A nanobody against a bacterial ribonuclease P protein

The nanobody covers a patch of the bacterial ribonuclease P protein component where a helix lies beside several strands and their connecting loops. Leucine, valine, isoleucine and phenylalanine side chains share this surface with lysine, arginine and histidine. Every structure and outcome described here comes from computer modelling, and none has been checked by experiment.

Target sequence: MLKGGQDSLSKFTRTSRLKTKQEFQFVFAKPGKVAHKYLLALYRPNERSHARLGIIVGKHHIKTAVARNQLRRVIRESFRHHQEALKGLDIIVLVRSECTSLLRSLQGKKILRDDIGNLWQALIKCSRLS

Starting nanobody sequence: QVQLQESGGGLVQPGGSLRLSCAASGSISSFDLLGWYRQAPGKQRELVAAIYLRTPIGYADSVKGRFTISRDNAKNTVYLQMNSLKPEDTAVYYCTAFRMSTFRDYWGQGTQVTVSS

Predicted starting complex, target first:
Amino acid sequence: MLKGGQDSLSKFTRTSRLKTKQEFQFVFAKPGKVAHKYLLALYRPNERSHARLGIIVGKHHIKTAVARNQLRRVIRESFRHHQEALKGLDIIVLVRSECTSLLRSLQGKKILRDDIGNLWQALIKCSRLS
Amino acid sequence: QVQLQESGGGLVQPGGSLRLSCAASGSISSFDLLGWYRQAPGKQRELVAAIYLRTPIGYADSVKGRFTISRDNAKNTVYLQMNSLKPEDTAVYYCTAFRMSTFRDYWGQGTQVTVSS
């Protein structure tokens, strides 16, 4: 049974992306780190009312634009559903090359989505323990 | 266990070039994130450049277009090529490496770069 209450899905759309090199550098300068199987997240507390996400999918190890765009979409959709719990953090997700094999099947895609969810939970836990 | 040792620092005139090297006591092919930080006197340590797997990332704006990070797995070495050096580049430069499989960070002891006439 879904609880009614404040669903923040309508709040996901605005300034939730890291876009500039300065915004990425902010995280890189003093990052906390969490990792799960296929992903590494760098994070840093911001002084904003919401979370922001940057995604690095290196073309040297994720060769096709289709695969890179699919990975970005999967990660962004998962972030959107966790955005309230992640608020106050600037986050950079770095994708490992092993992720490409997961895109080939529905079971692989489910494994990837589960791994992304676990990454967010680890990140939330680590950021609160400081 | 893993040791990182920087070299290639020194005194150089403005406009000059230096190439920093960071040698690892073990294979660098196992490291996922490698980088160079710098710290000037009285300032906080800042990221200069990083490389994730084979992709350079995270160049500081102040060094963009002048500095290049690279890795040579065969030589177990990370490089920072520094061109068109300015006095504000004066700092101690530190090599870092991170391995996801063990969740361990490693840092070198630093090498001094001084840019002055």

Residues are numbered sequentially along each chain, with no antibody numbering scheme. At the start, the binder's framework lies against the target's helix around Q25 and F28. CDR2 reaches target I56, H60, H61 and L94, while CDR3 covers K33 to A35 and L40. Binder D32 and D105 form salt bridges with target R96 and K33, respectively. Each variant carries one substitution and is compared with the working design, the best so far.

The first variant changes L to N at position 33, in CDR1, and ranks far worse. The leucine only grazes target K33, yet with asparagine the model finds no reliable way to dock the binder. So light a contact does not explain the loss, and the leucine may matter more for supporting the binder's own loops.

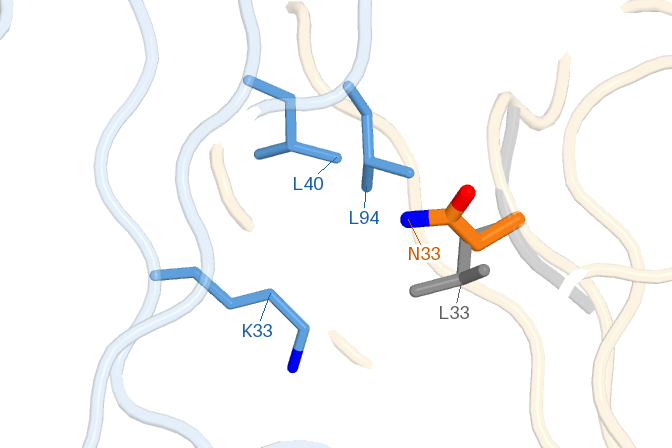
L to N at binder position 33, overlaid on the earlier design's pose near target K33, L40 and L94, with the old side chain gray, the new one orange and target residues blue. In every panel, a dashed line is a polar contact in that particular model; the text goes by what most predictions agree on, which may be fewer bonds.

Changing Y to F at position 52, in CDR2, makes the binder much more likely to bind, by the model. The tyrosine rests on target L94, whereas the phenylalanine packs against L40, H61, L94 and V95. Removing the hydroxyl probably lets the ring settle into this largely nonpolar site without the cost of burying a polar group. Elsewhere, binder T55 gains a hydrogen bond to target H61, and binder D61 comes to lie against target K21. This variant becomes the working design.

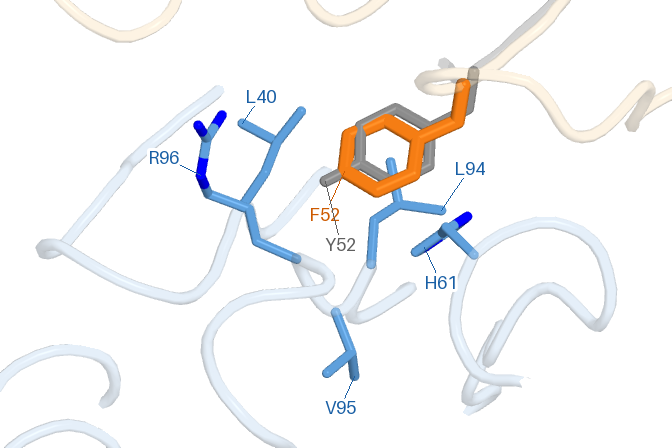
Y to F at binder position 52, with target L40, H61, L94, V95 and R96.

Further along CDR2, P to V at position 56 is computed to be strongly unfavorable. The proline makes only glancing contact with target H60, and the valine variant has no dependable pose. Proline restricts the backbone, so it may hold the loop in a shape that presents its neighbors to the target.

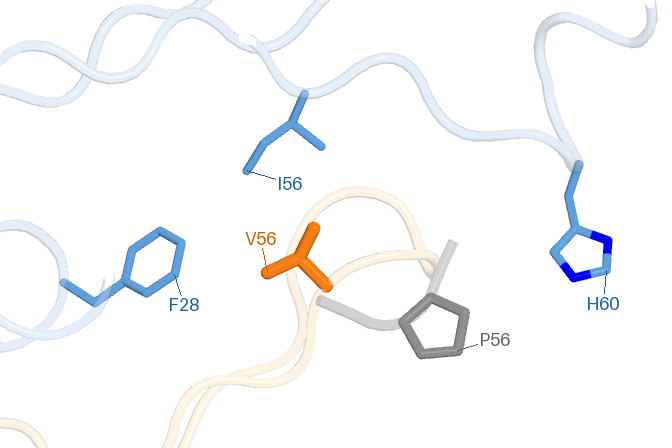
P to V at binder position 56, with target F28, I56 and H60.

In CDR3, D to Y at position 105 ranks much worse. The aspartate forms a salt bridge with target K33, and with tyrosine the complex cannot be modelled with confidence. A bulky neutral ring cannot balance the lysine's charge, so the lost pairing is a likely cause, though the added size could contribute.

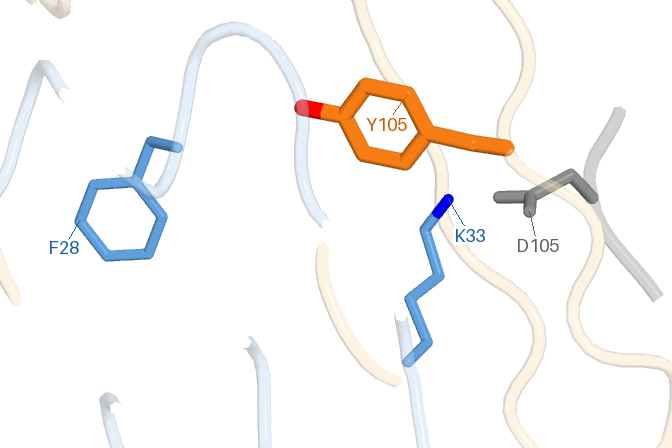
D to Y at binder position 105, with target F28 and K33.

With F to W at position 98, also in CDR3, the binder is far less likely to bind, by the model. The phenylalanine lies against target L40 and K33, while tryptophan leaves the binder's placement uncertain. The larger double ring may not fit the space that phenylalanine fills.

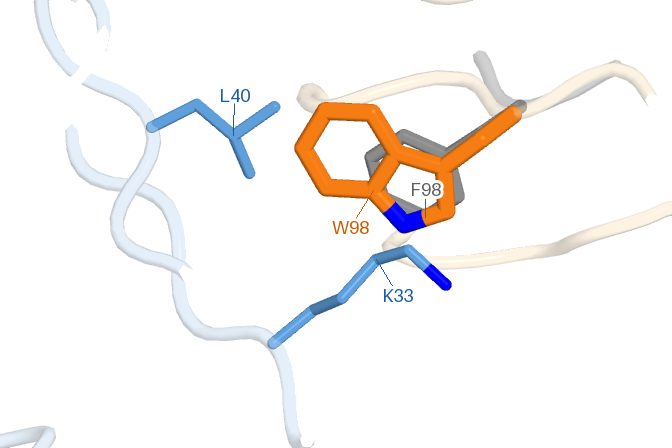
F to W at binder position 98, overlaid on the earlier design's pose beside target K33 and L40.

Back in CDR2, T to L at position 55 is computed to be highly unfavorable. The threonine sits against target G58 and hydrogen bonds to target H61. No convincing complex emerges with leucine, which has no hydroxyl to offer and may be too large for such a close approach to the target's loop.

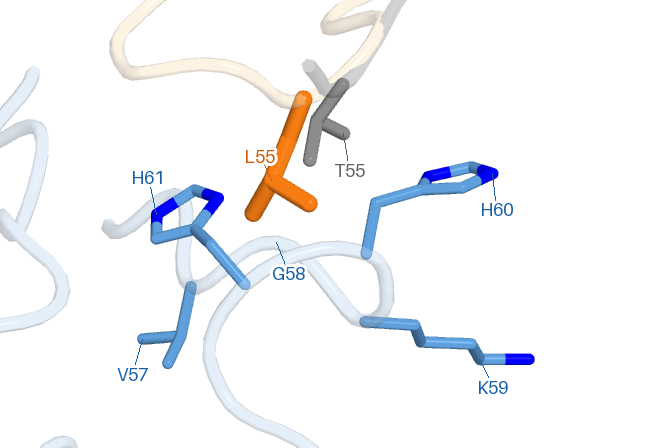
T to L at binder position 55, overlaid on the earlier design's pose beside target V57, G58, K59, H60 and H61.

The substitution of F to L at position 103, in CDR3, ranks far better. The phenylalanine contacts target K33, V34 and A35. Leucine keeps V34 and A35 but gives up K33, and nearby binder M100 gains packing against target Y38. These changes alone hardly account for so large a gain, but a smaller nonpolar side chain may let CDR3 sit more comfortably on the strand. The working design now carries both F52 and L103.

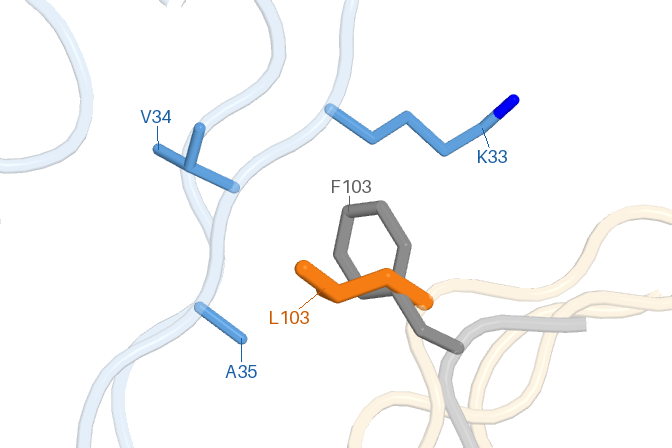
F to L at binder position 103, with target K33, V34 and A35.

Changing F to S at position 52 leaves the binder much less likely to bind, by the model. In the working design the ring touches target L40, H61, L94, V95 and R96, and with serine no trustworthy pose is found. A small polar side chain presumably leaves this nonpolar site unfilled.

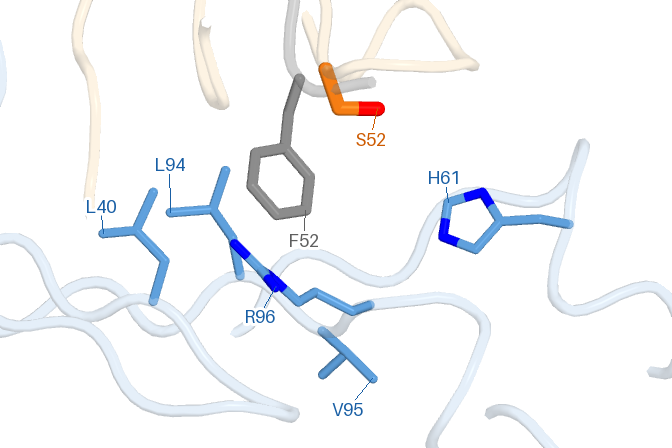
F to S at binder position 52, with target L40, H61, L94, V95 and R96.

Next door, L to E at position 53 ranks about the same. The leucine packs against target H61 and R96. Glutamate stays against R96, leaves H61 and reaches S97, hydrogen bonding to both its side chain and its backbone. Elsewhere, binder L33 and I57 gain packing on target L40 and L94, respectively, and binder D61 forms a salt bridge with target K21. However, binder T55 loses its hydrogen bond to H61 and binder M100 loses target Y38. Gains and losses appear to cancel, and the working design keeps its leucine.

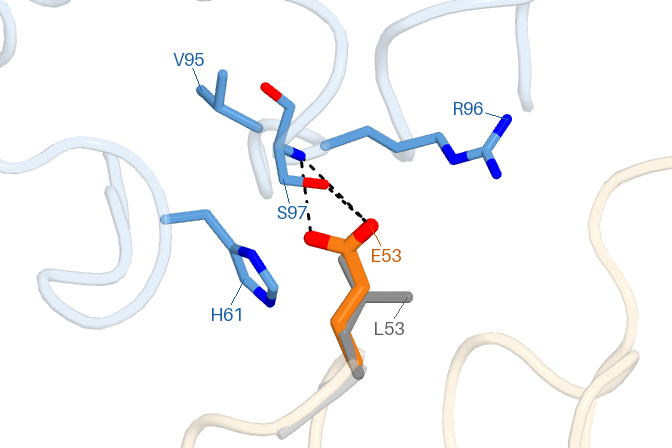
L to E at binder position 53, with target H61, V95, R96 and S97.

At the end of CDR2, G to N at position 58 is computed to be very unfavorable. The binder's glycine makes a backbone hydrogen bond to target Q25. Asparagine lies against target F28 instead, and that bond is gone. A polar amide on an aromatic ring seems a poor exchange for a hydrogen bond to the helix.

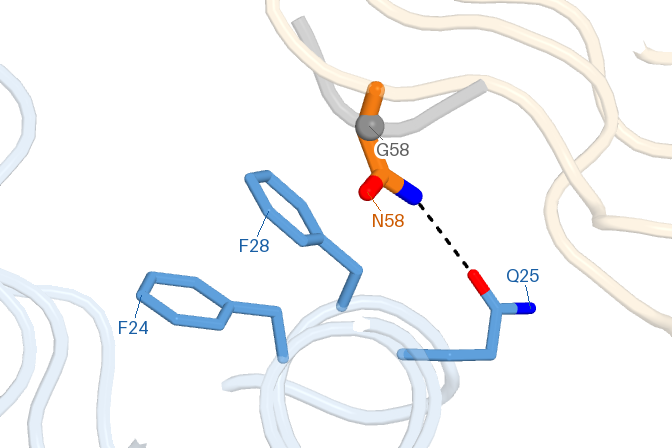
G to N at binder position 58, with target F24, Q25 and F28.

The variant with L to G at position 33 ranks far below the working design. Here the leucine brushes target K33, L40 and L42, while glycine makes no consistent contact. The neighbors shift too: binder F52 loses target L40, V95 and R96 and picks up L42, and binder L53 gains target L94. This suggests that L33 helps keep the F52 ring in position.

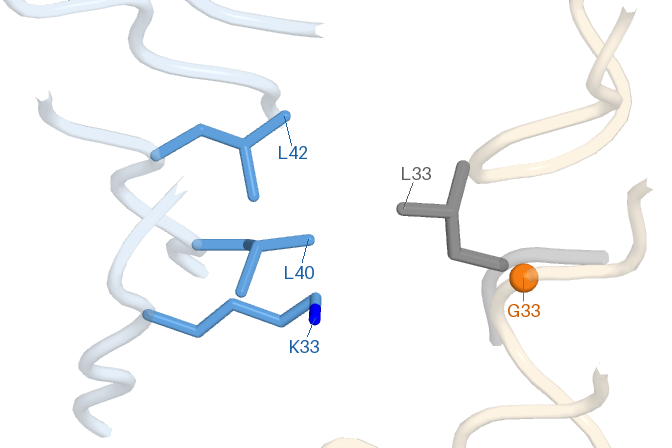
L to G at binder position 33, with target K33, L40 and L42.

With T to V at position 55, the binder is less likely to bind, by the model. Valine packs against target H60 and H61, but lacks the threonine's hydrogen bond to H61 and its contact with target G58. Since the two side chains are nearly the same shape, the hydroxyl is the likely difference. The heavier penalty for leucine suggests that size matters as well.

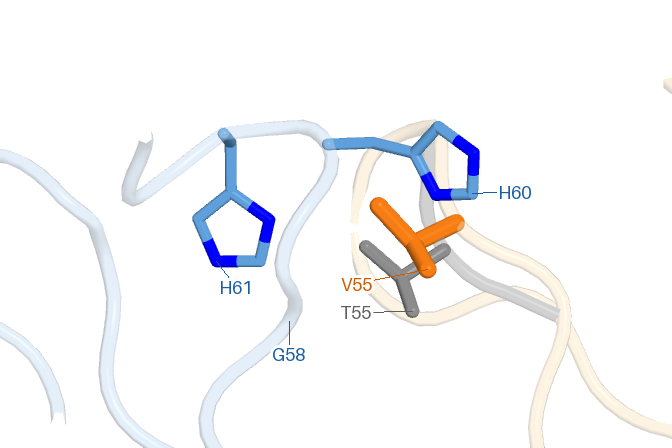
T to V at binder position 55, with target G58, H60 and H61.

Reverting F to Y at position 52, now with L103 present, ranks much worse. The tyrosine keeps target L40, H61, L94 and V95 but loses R96. Binder M100 also loses target Y38, while binder D61 gains a salt bridge with target K21. With the ring's contacts so similar, the large drop plausibly reflects the cost of placing a hydroxyl in nonpolar surroundings.

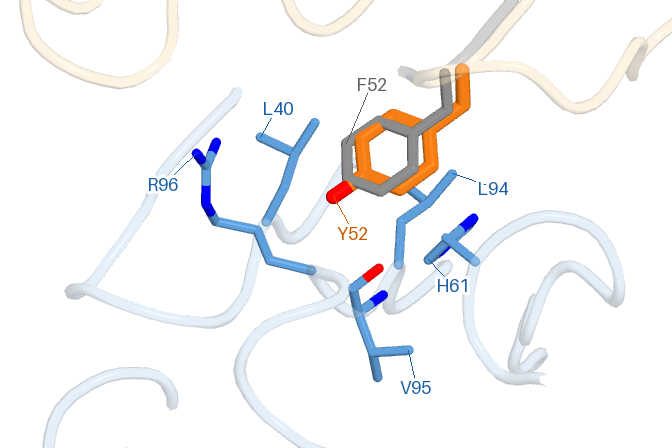
F to Y at binder position 52, with target L40, H61, L94, V95 and R96.

Changing G to Y at position 58 is computed to be roughly neutral. In place of the glycine's backbone bond to target Q25, the tyrosine makes its own hydrogen bonds to Q25 and the backbone of target K21, and packs against K21 and F28. Binder Y59 adds a backbone hydrogen bond to K21. In exchange, binder Y37 loses target A29, and binder T55 loses both target G58 and its bond to H61. Unlike asparagine, tyrosine seems to recover enough on the helix to break even. The working design retains glycine.

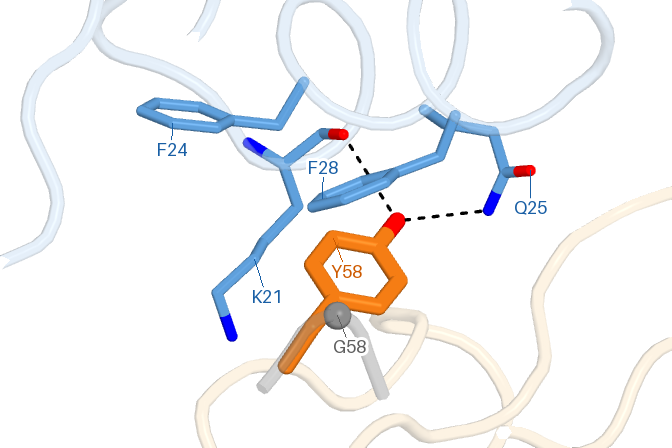
G to Y at binder position 58, with target K21, F24, Q25 and F28.

In CDR2 again, R to L at position 54 leaves the ranking essentially unchanged. The arginine lies against target H60, while leucine only skims H60 and H61. Neither the charge nor that packing appears to contribute much, and the substitution is not carried forward.

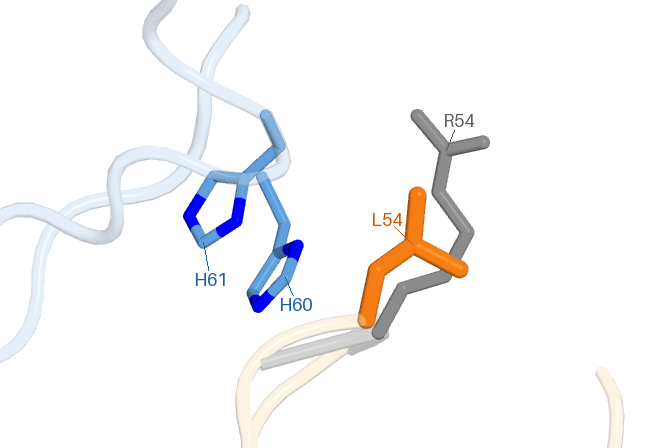
R to L at binder position 54, with target H60 and H61.

With L to H at position 53, the binder is about as likely to bind as before, by the model. Histidine keeps the contact with target R96 and drops the one with H61. Leucine, glutamate and histidine all reach R96 and fare alike, so this position seems tolerant of varied chemistry. Leucine stays.

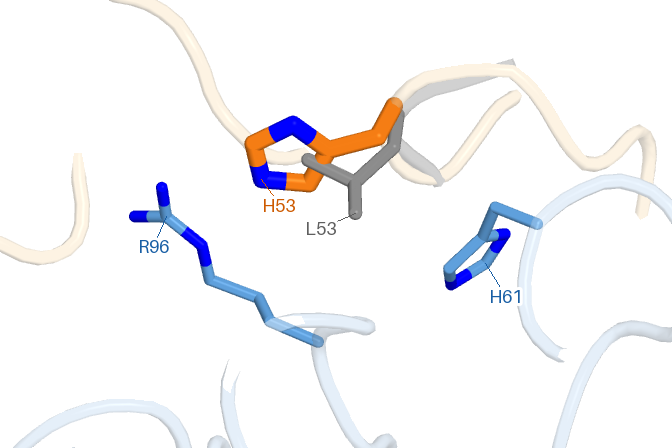
L to H at binder position 53, with target H61 and R96.

The substitution of L to F at position 33 is computed to be strongly unfavorable. Like leucine, the phenylalanine lightly touches target L40 and L42, though it no longer reaches K33. That small difference does not explain the result. Since polar, tiny and aromatic replacements all fare badly, leucine's particular size and shape probably support the surrounding binder residues.

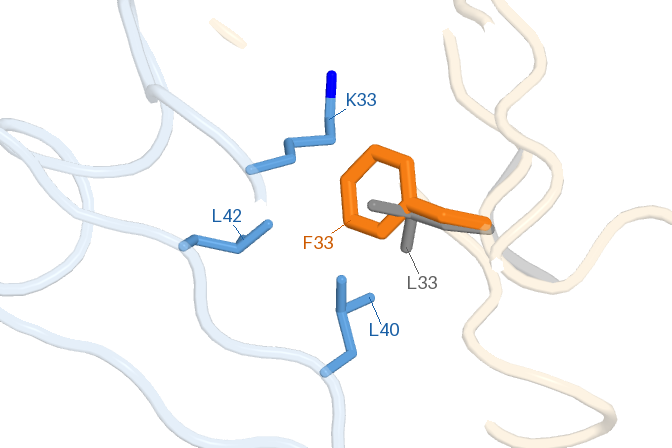
L to F at binder position 33, with target K33, L40 and L42.

The best design overall carries two substitutions, Y to F at position 52 and F to L at position 103. It ranks far better than the starting nanobody, and its interface is modelled with confidence.

Final nanobody sequence: QVQLQESGGGLVQPGGSLRLSCAASGSISSFDLLGWYRQAPGKQRELVAAIFLRTPIGYADSVKGRFTISRDNAKNTVYLQMNSLKPEDTAVYYCTAFRMSTLRDYWGQGTQVTVSS

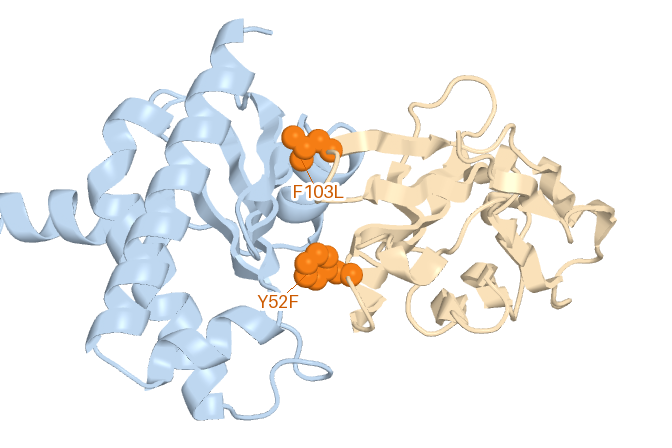
The whole final complex, with the target pale blue, the binder pale orange and the side chains that differ from the start shown as orange spheres.

Against this target, the predictions favor well-fitted nonpolar side chains over the strands. Binder position 52 does best with phenylalanine, set against target L40, L94 and V95. Position 103 prefers leucine to phenylalanine over target V34 and A35, and position 98 prefers phenylalanine to tryptophan beside target K33 and L40. Binder M100 and I57 extend this packing, although neither was varied.

Around that core, the predictions favor aspartate at binder position 105 to pair with target K33, and threonine at 55 beside target H61. At 58, either glycine or tyrosine maintains a hydrogen bond to target Q25. The salt bridge from binder D32 to target R96 and the framework contacts of binder Y37 and L47 with the helix are present at both start and finish, but untested. Binder positions 53 and 54 accept the changes tried, without a predicted gain.

The model argues against a hydroxyl-bearing side chain at binder position 52, extra bulk at 98 or 103, loss of the acid at 105, a purely nonpolar side chain at 55 and asparagine at 58. It also favors leaving binder L33 and P56 alone, since both scarcely touch the target and yet every replacement tried ranks far worse.